# Reading the interface of a minibinder for a hydrogenase maturation protease

Our target is a bacterial hydrogenase maturation protease: MKILLVGFGNPYRRDDGLGIKLLDLIEHNVEKIKVQELTFDMAEIFKDYDMVIFIDASLEGNEIVFRRVKEEITFSPLTHHTPCEELLSWTRVLYGKTPEFYLLSIRGYDFDFGEELSEKAKENLKKAEEFLKSFLENHI

Our starting design is a minibinder of 64 residues: GEKEKRIEKYINDILSLLGQIGYLIKPIKESDDKGLNKPRIDAIEEAIERAKENIEGIIDEIEN

Predicted starting complex, target first:
């Protein structure tokens, strides 16, 4: 199984860097991409994988949310951030491929300028690390 | 100001939609896959309609 990890967010906005920082903690030999935002043309990368796991920070809700991503019918007009649901649609429509997409969202609490995670975000990051390592071990 | 920022957003969205149309046209030209070319053409038509809506938004900002 060929797996890609995609961490996205702004690492200079404290907890918005959670998805980026999780990739640094994963020791498994899997391919990794770090970006500030997702764009529709990244579908050209995703077509070559069996599974893509997107990782970001969330502003609300549970500490860790992991979900299967389903296609979105309508396309976003923006080049700066394309939701995962639309990216799956772009991958199918452009390349005839439907990799398994998952979204791992890690709750953040402080999004001011800075690189340091809040203490609560560090706790959630550790939980996400344990979850993702276990998930990868069951699929590699 | 805020009006100029809203107009700039409309323009950037139009440019994004035009880029998306370009991406959709390429596989149509390279393949006769009618199963995938239909949704590609449908997406182009939708992107064109969204671009027209954004142009109408710009006109509204200019007139108000």
């Amino acid at each position: 199984m060929k797996i890609l990890l995609v961490g996205f967010g702004n690492p200079y906005r404290r907890d918005d860097g959670l998805g980026i920082k999780l990739l640094d903690l994963i020791e498994h030999n899997v391919e990794k991409i770090k970006v500030q935002e997702l764009t529709f043309d990244m579908a050209e990368i995703f077509k070559d994988y069996d599974m893509v796991i997107f990782i970001d920070a969330s502003l609300e809700g549970n500490e860790i949310v992991f979900r299967r991503v389903k296609e979105e019918i309508t396309f976003s007009p923006l080049t700066h951030h394309t939701p995962c649901e639309e990216l799956l649609s772009w991958t199918r429509v452009l390349y005839g491929k439907t990799p398994e997409f998952y979204l791992l969202s890690i709750r953040g609490y402080d999004f001011d300028f800075g690189e340091e995670l809040s203490e609560k975000a560090k706790e959630n990051l550790k939980k996400a690390e344990e979850f993702l390592k276990s998930f990868l071990e069951n699929h590699i | 100001g805020e009006k100029e920022k809203r107009i700039e957003k409309y323009i950037n969205d139009i440019l994004s939609l035009l880029g998306q149309i370009g991406y959709l046209i390429k596989p149509i030209k390279e393949s006769d896959d009618k199963g995938l070319n239909k949704p590609r053409i449908d997406a182009i038509e939708e992107a064109i309609e969204r671009a027209k809506e954004n142009i109408e938004g710009i006109i509204d900002e200019i007139e108000n």

Let's look at the site. The target's helices supply F40, W90, V93, L94 and Y95, along with acidic D41 and E44 and basic R92. Its loops add F75, P77, L78, T79, H80 and G96. The binder initially meets the target with S16, Q20, Y23 and L24 on its first helix, and R40 and A43 on its second.

Every structure and binding verdict here comes from computation, with nothing measured. Each candidate is built on the best design so far, the parent sequence, and compared with it.

## 1. Positions 16 and 24

We begin on the first helix, with S to N at position 16 and L to F at position 24. The serine rests against target T79, the leucine against target W90 and L94.

Against the parent sequence, the prediction is far worse, and we keep neither edit. No reliable bound arrangement emerges. The larger side chains may crowd the interface, but we cannot separate their effects.

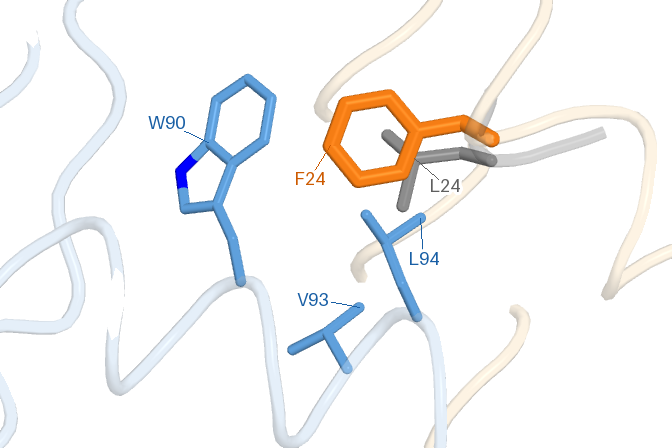
L to F at position 24, with the old side chain gray, the new one orange, and target W90, V93 and L94 blue. In every panel, a dashed line is a polar contact in that particular model; only those that persist from model to model count as bonds in the text.

## 2. Positions 16 and 50

Next come S to A at position 16 and, on the second helix, R to E at position 50. The serine contacts target T79, while the arginine only grazes target S76 and P77.

Introduced into this binder, the pair is a large predicted setback and is dropped. The model cannot place the binder with confidence, so contacts offer no explanation.

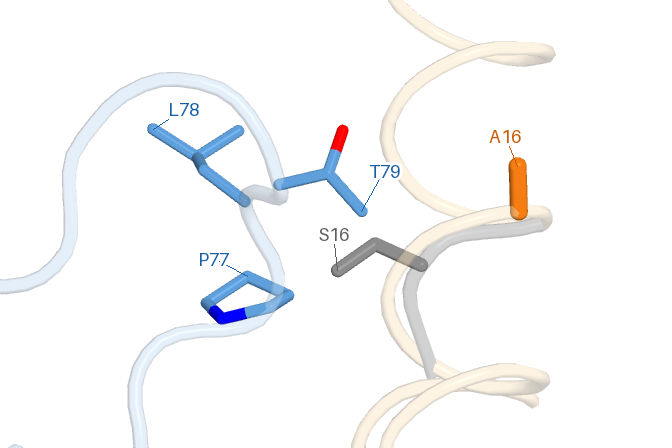
S to A at position 16, overlaid on the parent's pose, with target P77, L78 and T79.

## 3. Positions 19 and 50

Now take G to K at position 19 and R to I at position 50. The glycine hardly reaches target F40, and the arginine skims target S76 and P77.

Predicted binding strength is higher than for the parent sequence, so both edits carry forward. Binder K19 lies against target F40 and forms a salt bridge with D41, while binder I50 meets target P77. Both matches make chemical sense, charge to charge and hydrocarbon to proline ring, and either could explain the gain.

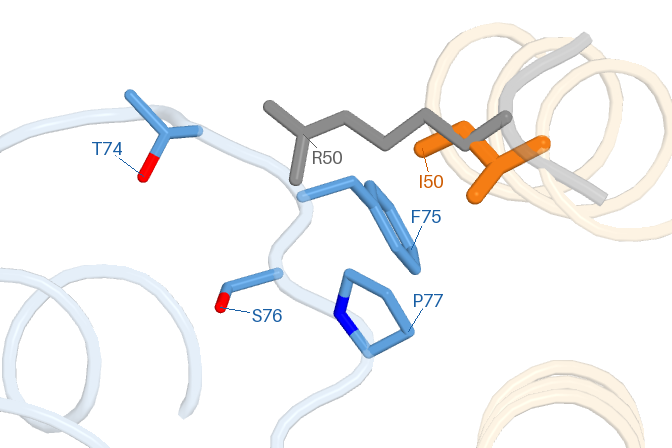
R to I at position 50, with target F75, S76 and P77.

## 4. Positions 20 and 36

Here we have Q to V at position 20 and L to E at position 36. The glutamine sits among target F40, F75 and W90, and the leucine, on the second helix, leans on target R92.

This mutant is expected to bind far less avidly, and the parent sequence stays. With no dependable model of the complex, we cannot say which edit is responsible.

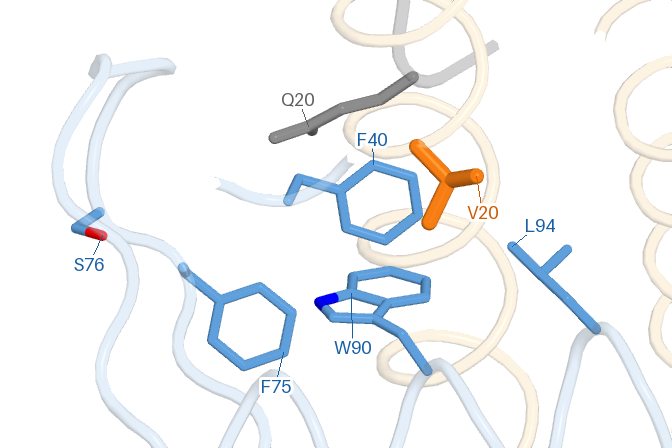
Q to V at position 20, with target F40, F75 and W90.

## 5. Positions 36 and 46

On the second helix, consider L to Y at position 36 and E to H at position 46. The old residues touch target R92 and F75, respectively.

The computed comparison with the parent sequence comes out far worse, and both edits are set aside. The new rings may be hard to accommodate, though the binder's placement is too uncertain to tell.

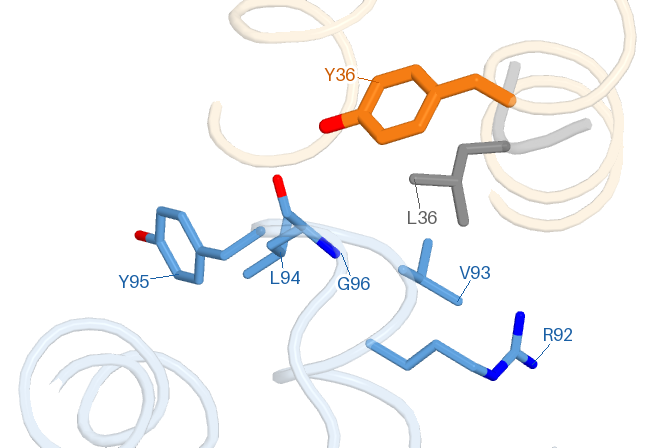
L to Y at position 36, overlaid on the parent's pose, with target R92, V93 and G96.

## 6. Position 39

This candidate has one edit, P to E at position 39. The proline sits in the second helix and just brushes target V93.

In this binder, the edit is a predicted improvement, and it joins the parent sequence. Binder E39 forms a salt bridge with target R92, while binder L36 shifts from target R92 to V93. The charge pair probably helps, and removing a proline may also steady the helix.

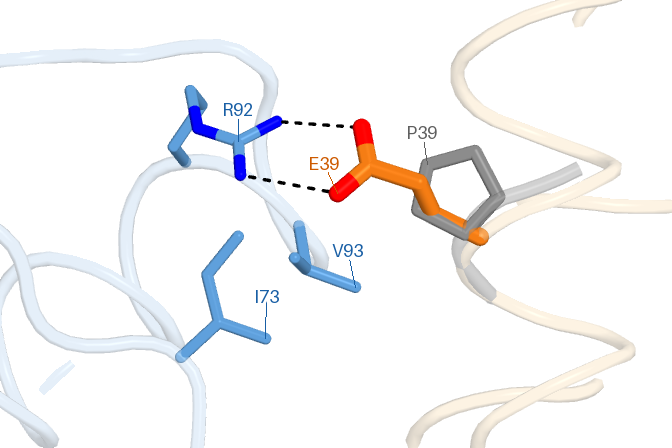
P to E at position 39, with target I73, R92 and V93.

## 7. Positions 16 and 20

We turn to S to L at position 16 with Q to V at position 20. The serine now hydrogen bonds to the target backbone at L78. The glutamine does so at S76, while touching target F40, F75 and W90.

Modelled binding strength falls far below that of the parent sequence, which we retain. The leucine contacts target F40 and L78, and the valine F40 and W90, but both hydrogen bonds disappear. Nonpolar side chains cannot make such bonds, which may explain the loss.

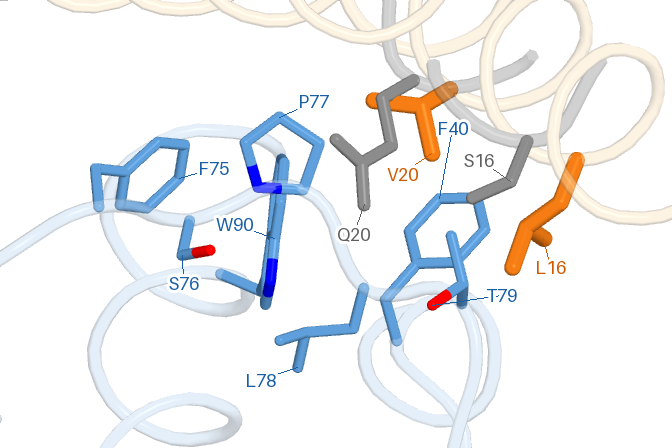
Q to V at position 20 and S to L at position 16, with target F40, S76, L78 and W90.

## 8. Positions 19 and 20

Now K to D at position 19 accompanies Q to V at position 20. The lysine touches target F40 and pairs with D41. The glutamine engages target F40, F75, W90 and the S76 backbone.

The mutant is predicted to bind much less avidly, so neither edit stays. Binder D19 scarcely meets target F40, binder V20 keeps only target F40 and W90, and binder Y23 loses target D41 and L94. Placing an acid near target D41 plausibly turns attraction into repulsion, although the valine may share the blame.

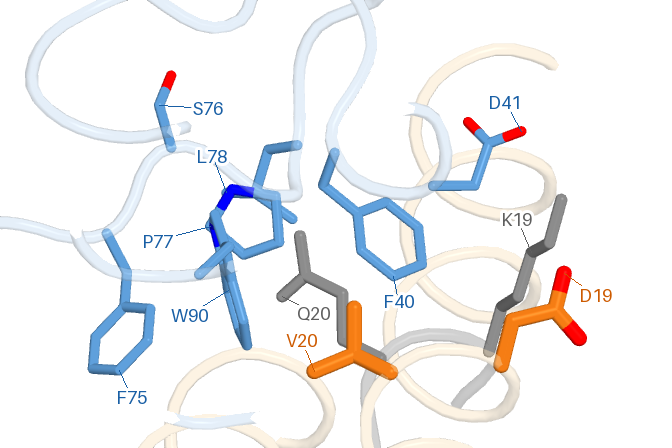
Q to V at position 20 and K to D at position 19, with target F40, D41, S76 and W90.

## 9. Positions 20 and 27

Staying on the first helix, we have Q to K at position 20 and P to A at position 27. The glutamine contacts target F40, F75, W90 and the S76 backbone, while the proline grazes target L94.

Against the parent sequence, the prediction is better, and both edits carry forward. Binder K20 lies along target F40, P77 and W90 and hydrogen bonds to the backbone of P77 and T79. Binder A27 settles on target L94. Elsewhere, binder D13 and L17 reach target L78, and D13 hydrogen bonds to target H80. Lysine's long stem and donor tip seem suited to this spot, but replacing a helical proline could also contribute.

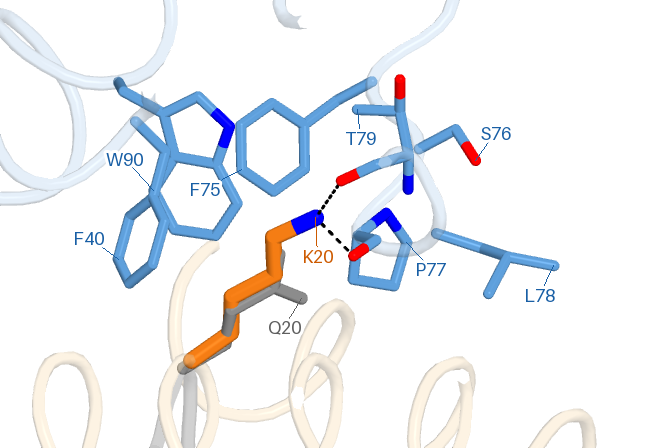
Q to K at position 20, with target F40, P77, T79 and W90.

## 10. Positions 12 and 40

Next are N to E at position 12 and R to M at position 40. The asparagine lightly touches target H80. The arginine rests on target V93 and hydrogen bonds to the backbone of V93 and L94.

Together, these edits are a major setback for predicted binding and are discarded. No trustworthy pose results. Methionine cannot donate arginine's hydrogen bonds, a plausible cause that this pair does not isolate.

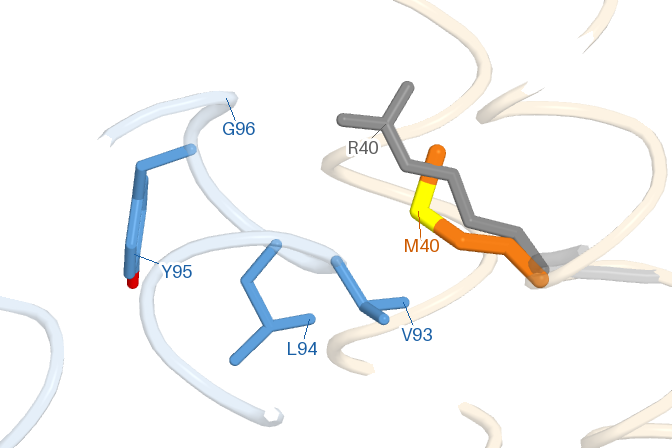
R to M at position 40, overlaid on the parent's pose, with target V93 and L94.

## 11. Position 36

Here is L to H at position 36 alone. In the current parent sequence, the leucine makes only glancing contact with target R92, V93 and G96.

Computed binding strength is lower, so leucine remains. The histidine does pack against target R92, and the contacts therefore don't explain the decline.

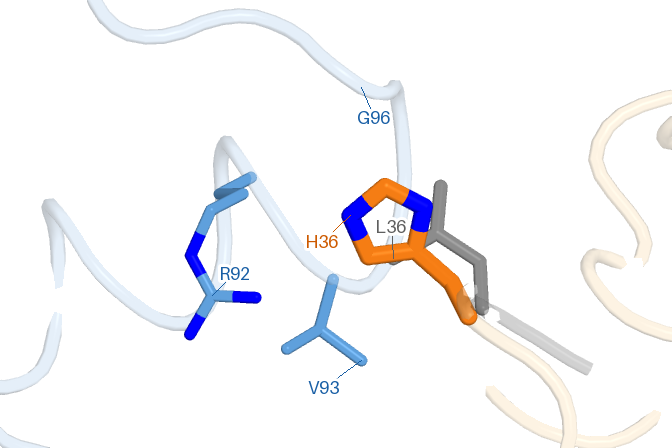
L to H at position 36, with target R92, V93 and G96.

## 12. Positions 20 and 39

Consider K to Y at position 20 and E to K at position 39. The original lysine spans target F40, P77 and W90 and bonds to the loop backbone, while the glutamate pairs with target R92.

This mutant is expected to bind far less avidly than the parent sequence, and we leave it behind. Its bound position is unresolved. A positive charge facing target R92 could be at fault, as could a rigid ring replacing the flexible lysine.

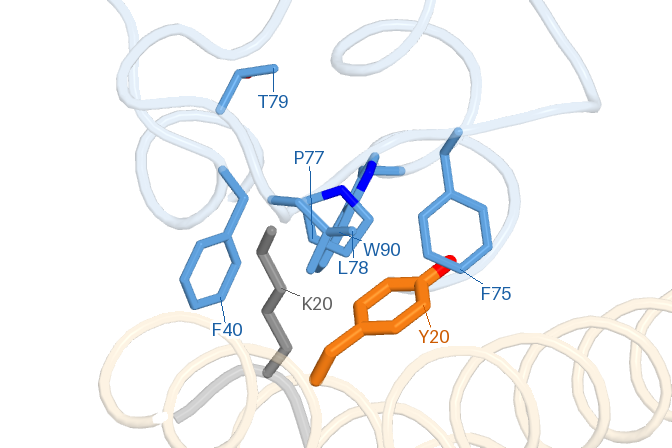
K to Y at position 20, with target F40, P77, T79 and W90.

## 13. Positions 23 and 36

Now we have Y to L at position 23 and L to E at position 36. The tyrosine covers target F40, D41 and L94, and the original leucine skims target R92, V93 and G96.

Compared with the parent sequence, the modelled result is far worse, and neither edit is kept. Binder L23 retains target F40 and L94 but misses D41, and binder E36 finds no steady partner. Hydrogen bonds from binder D13 to target H80 and binder R40 to target L94 also vanish. Either edit might disturb how the helices sit.

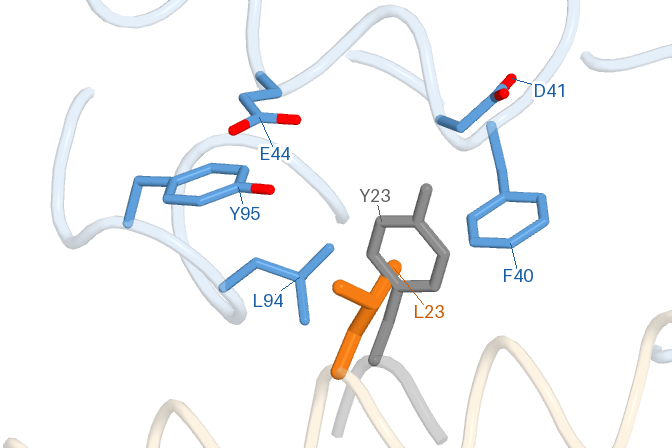
Y to L at position 23, with target F40, D41 and L94.

## 14. Position 20

This candidate carries just K to V at position 20. Recall that the lysine touches target F40, P77 and W90 and bonds to the backbone of P77 and T79.

Introduced alone, the edit is a predicted setback, so lysine stays. Valine contacts target F40, F75 and W90 but makes no backbone bonds. Binder L17, E46 and A47 pick up target F75, while contacts with target P77, L78 and H80 are lost. Extra nonpolar packing apparently cannot replace a polar grip on this loop.

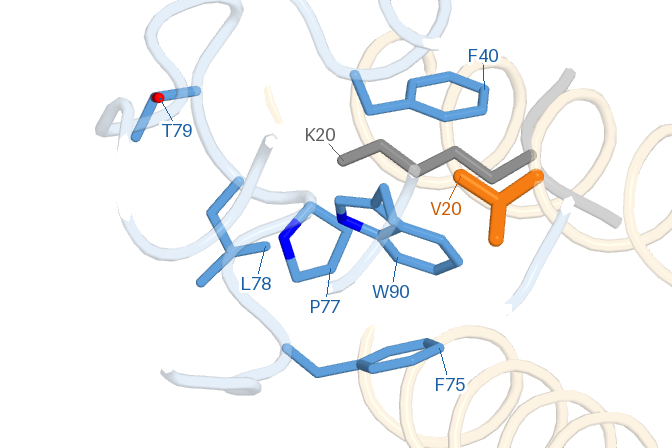
K to V at position 20, with target F40, F75, P77, T79 and W90.

## 15. Positions 23 and 39

Take Y to F at position 23 with E to W at position 39. The tyrosine lies against target F40, D41 and L94, and the glutamate pairs with target R92.

Predicted binding strength is far lower, and the parent sequence stands. Phenylalanine keeps the tyrosine's partners, while tryptophan trades the salt bridge for contact with target F75 and V93. I suspect the lost charge pair, though the missing tyrosine hydroxyl may matter too.

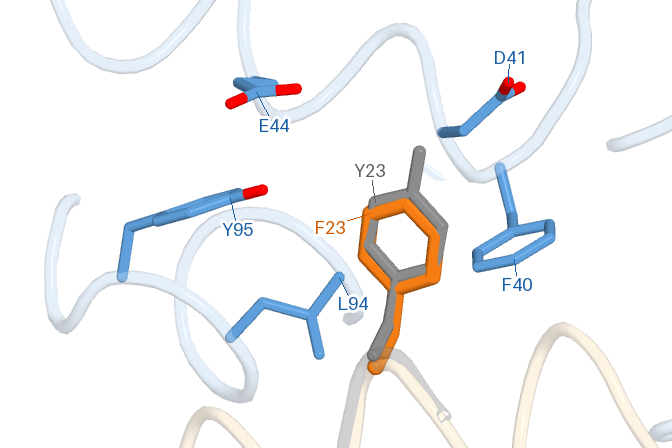
Y to F at position 23, with target F40, D41, E44 and L94.

## 16. Positions 12 and 50

Next come N to M at position 12 and I to L at position 50. The asparagine brushes target H80, and the isoleucine rests on target P77 and L78.

The mutant is expected to bind about as well as the parent sequence, which stays in place. Methionine likewise only brushes target H80, and leucine keeps P77. Position 12 seems peripheral, and either nonpolar isomer appears to serve at position 50.

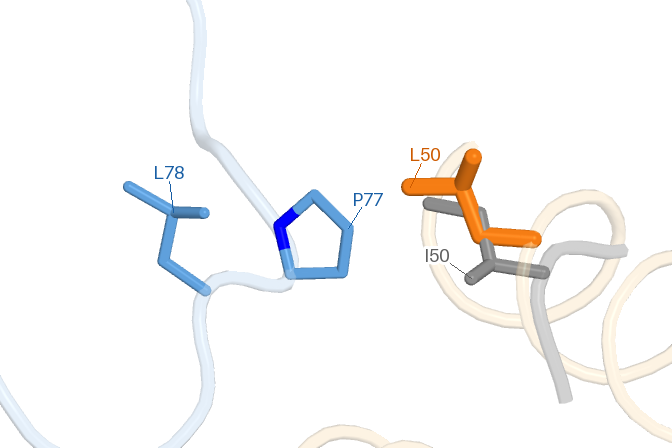
I to L at position 50, with target P77 and L78.

## 17. Positions 13 and 17

On the first helix, we have D to I at position 13 and L to M at position 17. The aspartate touches target L78 and hydrogen bonds to H80, while the leucine contacts target P77 and L78.

Against the parent sequence, the prediction is roughly equivalent, and the edits are not adopted. Isoleucine meets target T79, methionine has no lasting contact, and binder K20 and A47 stop packing against target P77. The lost contacts may be dispensable, or offset by the new one.

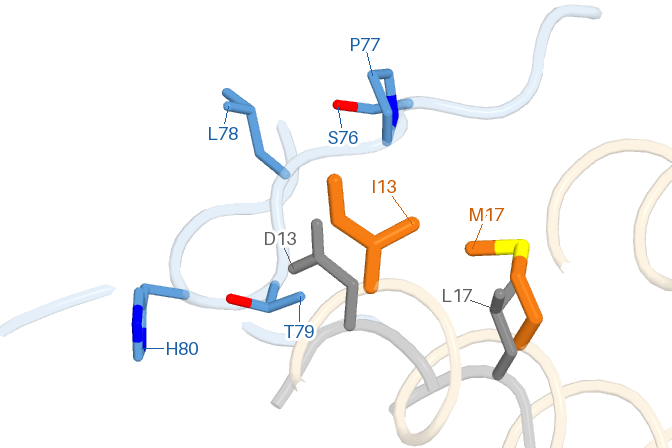
D to I at position 13 and L to M at position 17, with target P77, L78, T79 and H80.

## 18. Positions 17 and 47

Here L to M at position 17 comes with A to M at position 47, on the second helix. Both old residues touch target P77, and the leucine also reaches L78.

In this binder, the pair is about neutral for predicted binding, so the parent sequence is unchanged. Binder M17 contacts target P77, binder M47 reaches target F75 and W90, and binder E39 gains target V93. This packing may balance the losses, as binder K20 lets go of target P77 and binder D13 of target H80.

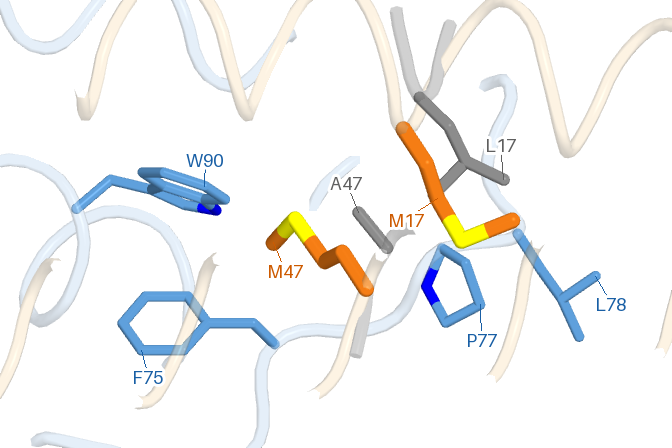
A to M at position 47 and L to M at position 17, with target F75, P77, L78 and W90.

## 19. Positions 23 and 27

Now consider Y to K at position 23 and A to E at position 27. Both old residues touch target L94, and the tyrosine also covers target F40 and D41.

Modelled binding strength is far below that of the parent sequence, and we keep neither edit. Yet binder K23 retains target F40 and forms salt bridges with D41 and E44, while binder E27 contacts target L94 and Y95. Binder K20 stops packing against target P77. The new bridges may not repay the cost of losing a ring and putting charge against a nonpolar patch.

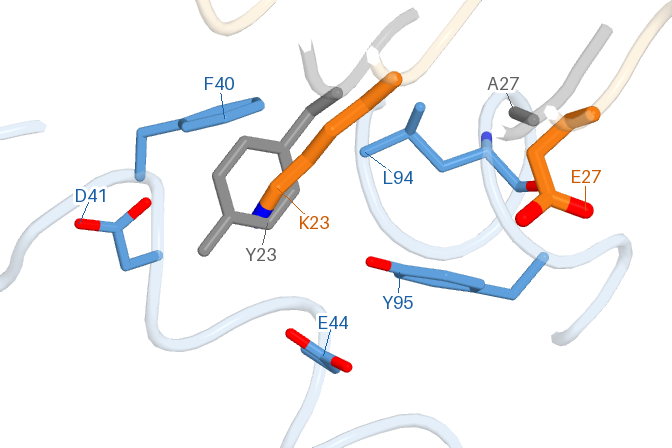
Y to K at position 23 and A to E at position 27, with target F40, D41, E44, L94 and Y95.

## What this target wants

The best design overall is candidate 9: GEKEKRIEKYINDILSLLKKIGYLIKAIKESDDKGLNKERIDAIEEAIEIAKENIEGIIDEIEN

It carries G to K at position 19, Q to K at position 20, P to A at position 27, P to E at position 39 and R to I at position 50. Its predicted binding is far better than the starting design's, and its interface is modelled with confidence.

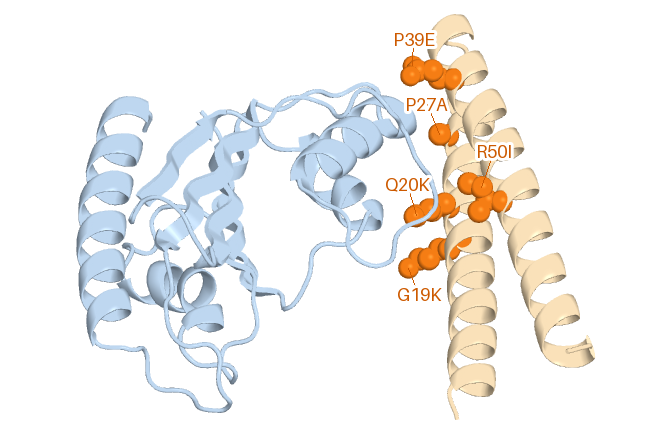
The whole final complex, with the target pale blue, the binder pale orange and side chains that differ from the start as orange spheres.

The predictions favor a nonpolar centre with well-placed polar partners. On the binder's first helix, Y23, L24 and A27 cover the target patch formed by F40, W90 and L94. Position 20 favors lysine, long enough to cross the target's aromatic rings and hydrogen bond to its loop backbone, and binder K19 complements target D41.

On the second helix, they favor an acid at position 39 facing target R92, arginine at position 40 bonding to the target backbone at V93 and L94, and isoleucine or leucine at position 50 against target P77. Binder positions 13, 17 and 47 appear more forgiving.

Single edits argue against valine at position 20, histidine at position 36 and proline at position 39. Paired edits, whose effects are harder to assign, caution against reversing the charges at positions 19 and 39, or replacing binder S16, Y23, L24 or R40. Above all, the predictions favor keeping packing, backbone hydrogen bonds and matched charges together, since gaining one kind of contact need not make up for losing another.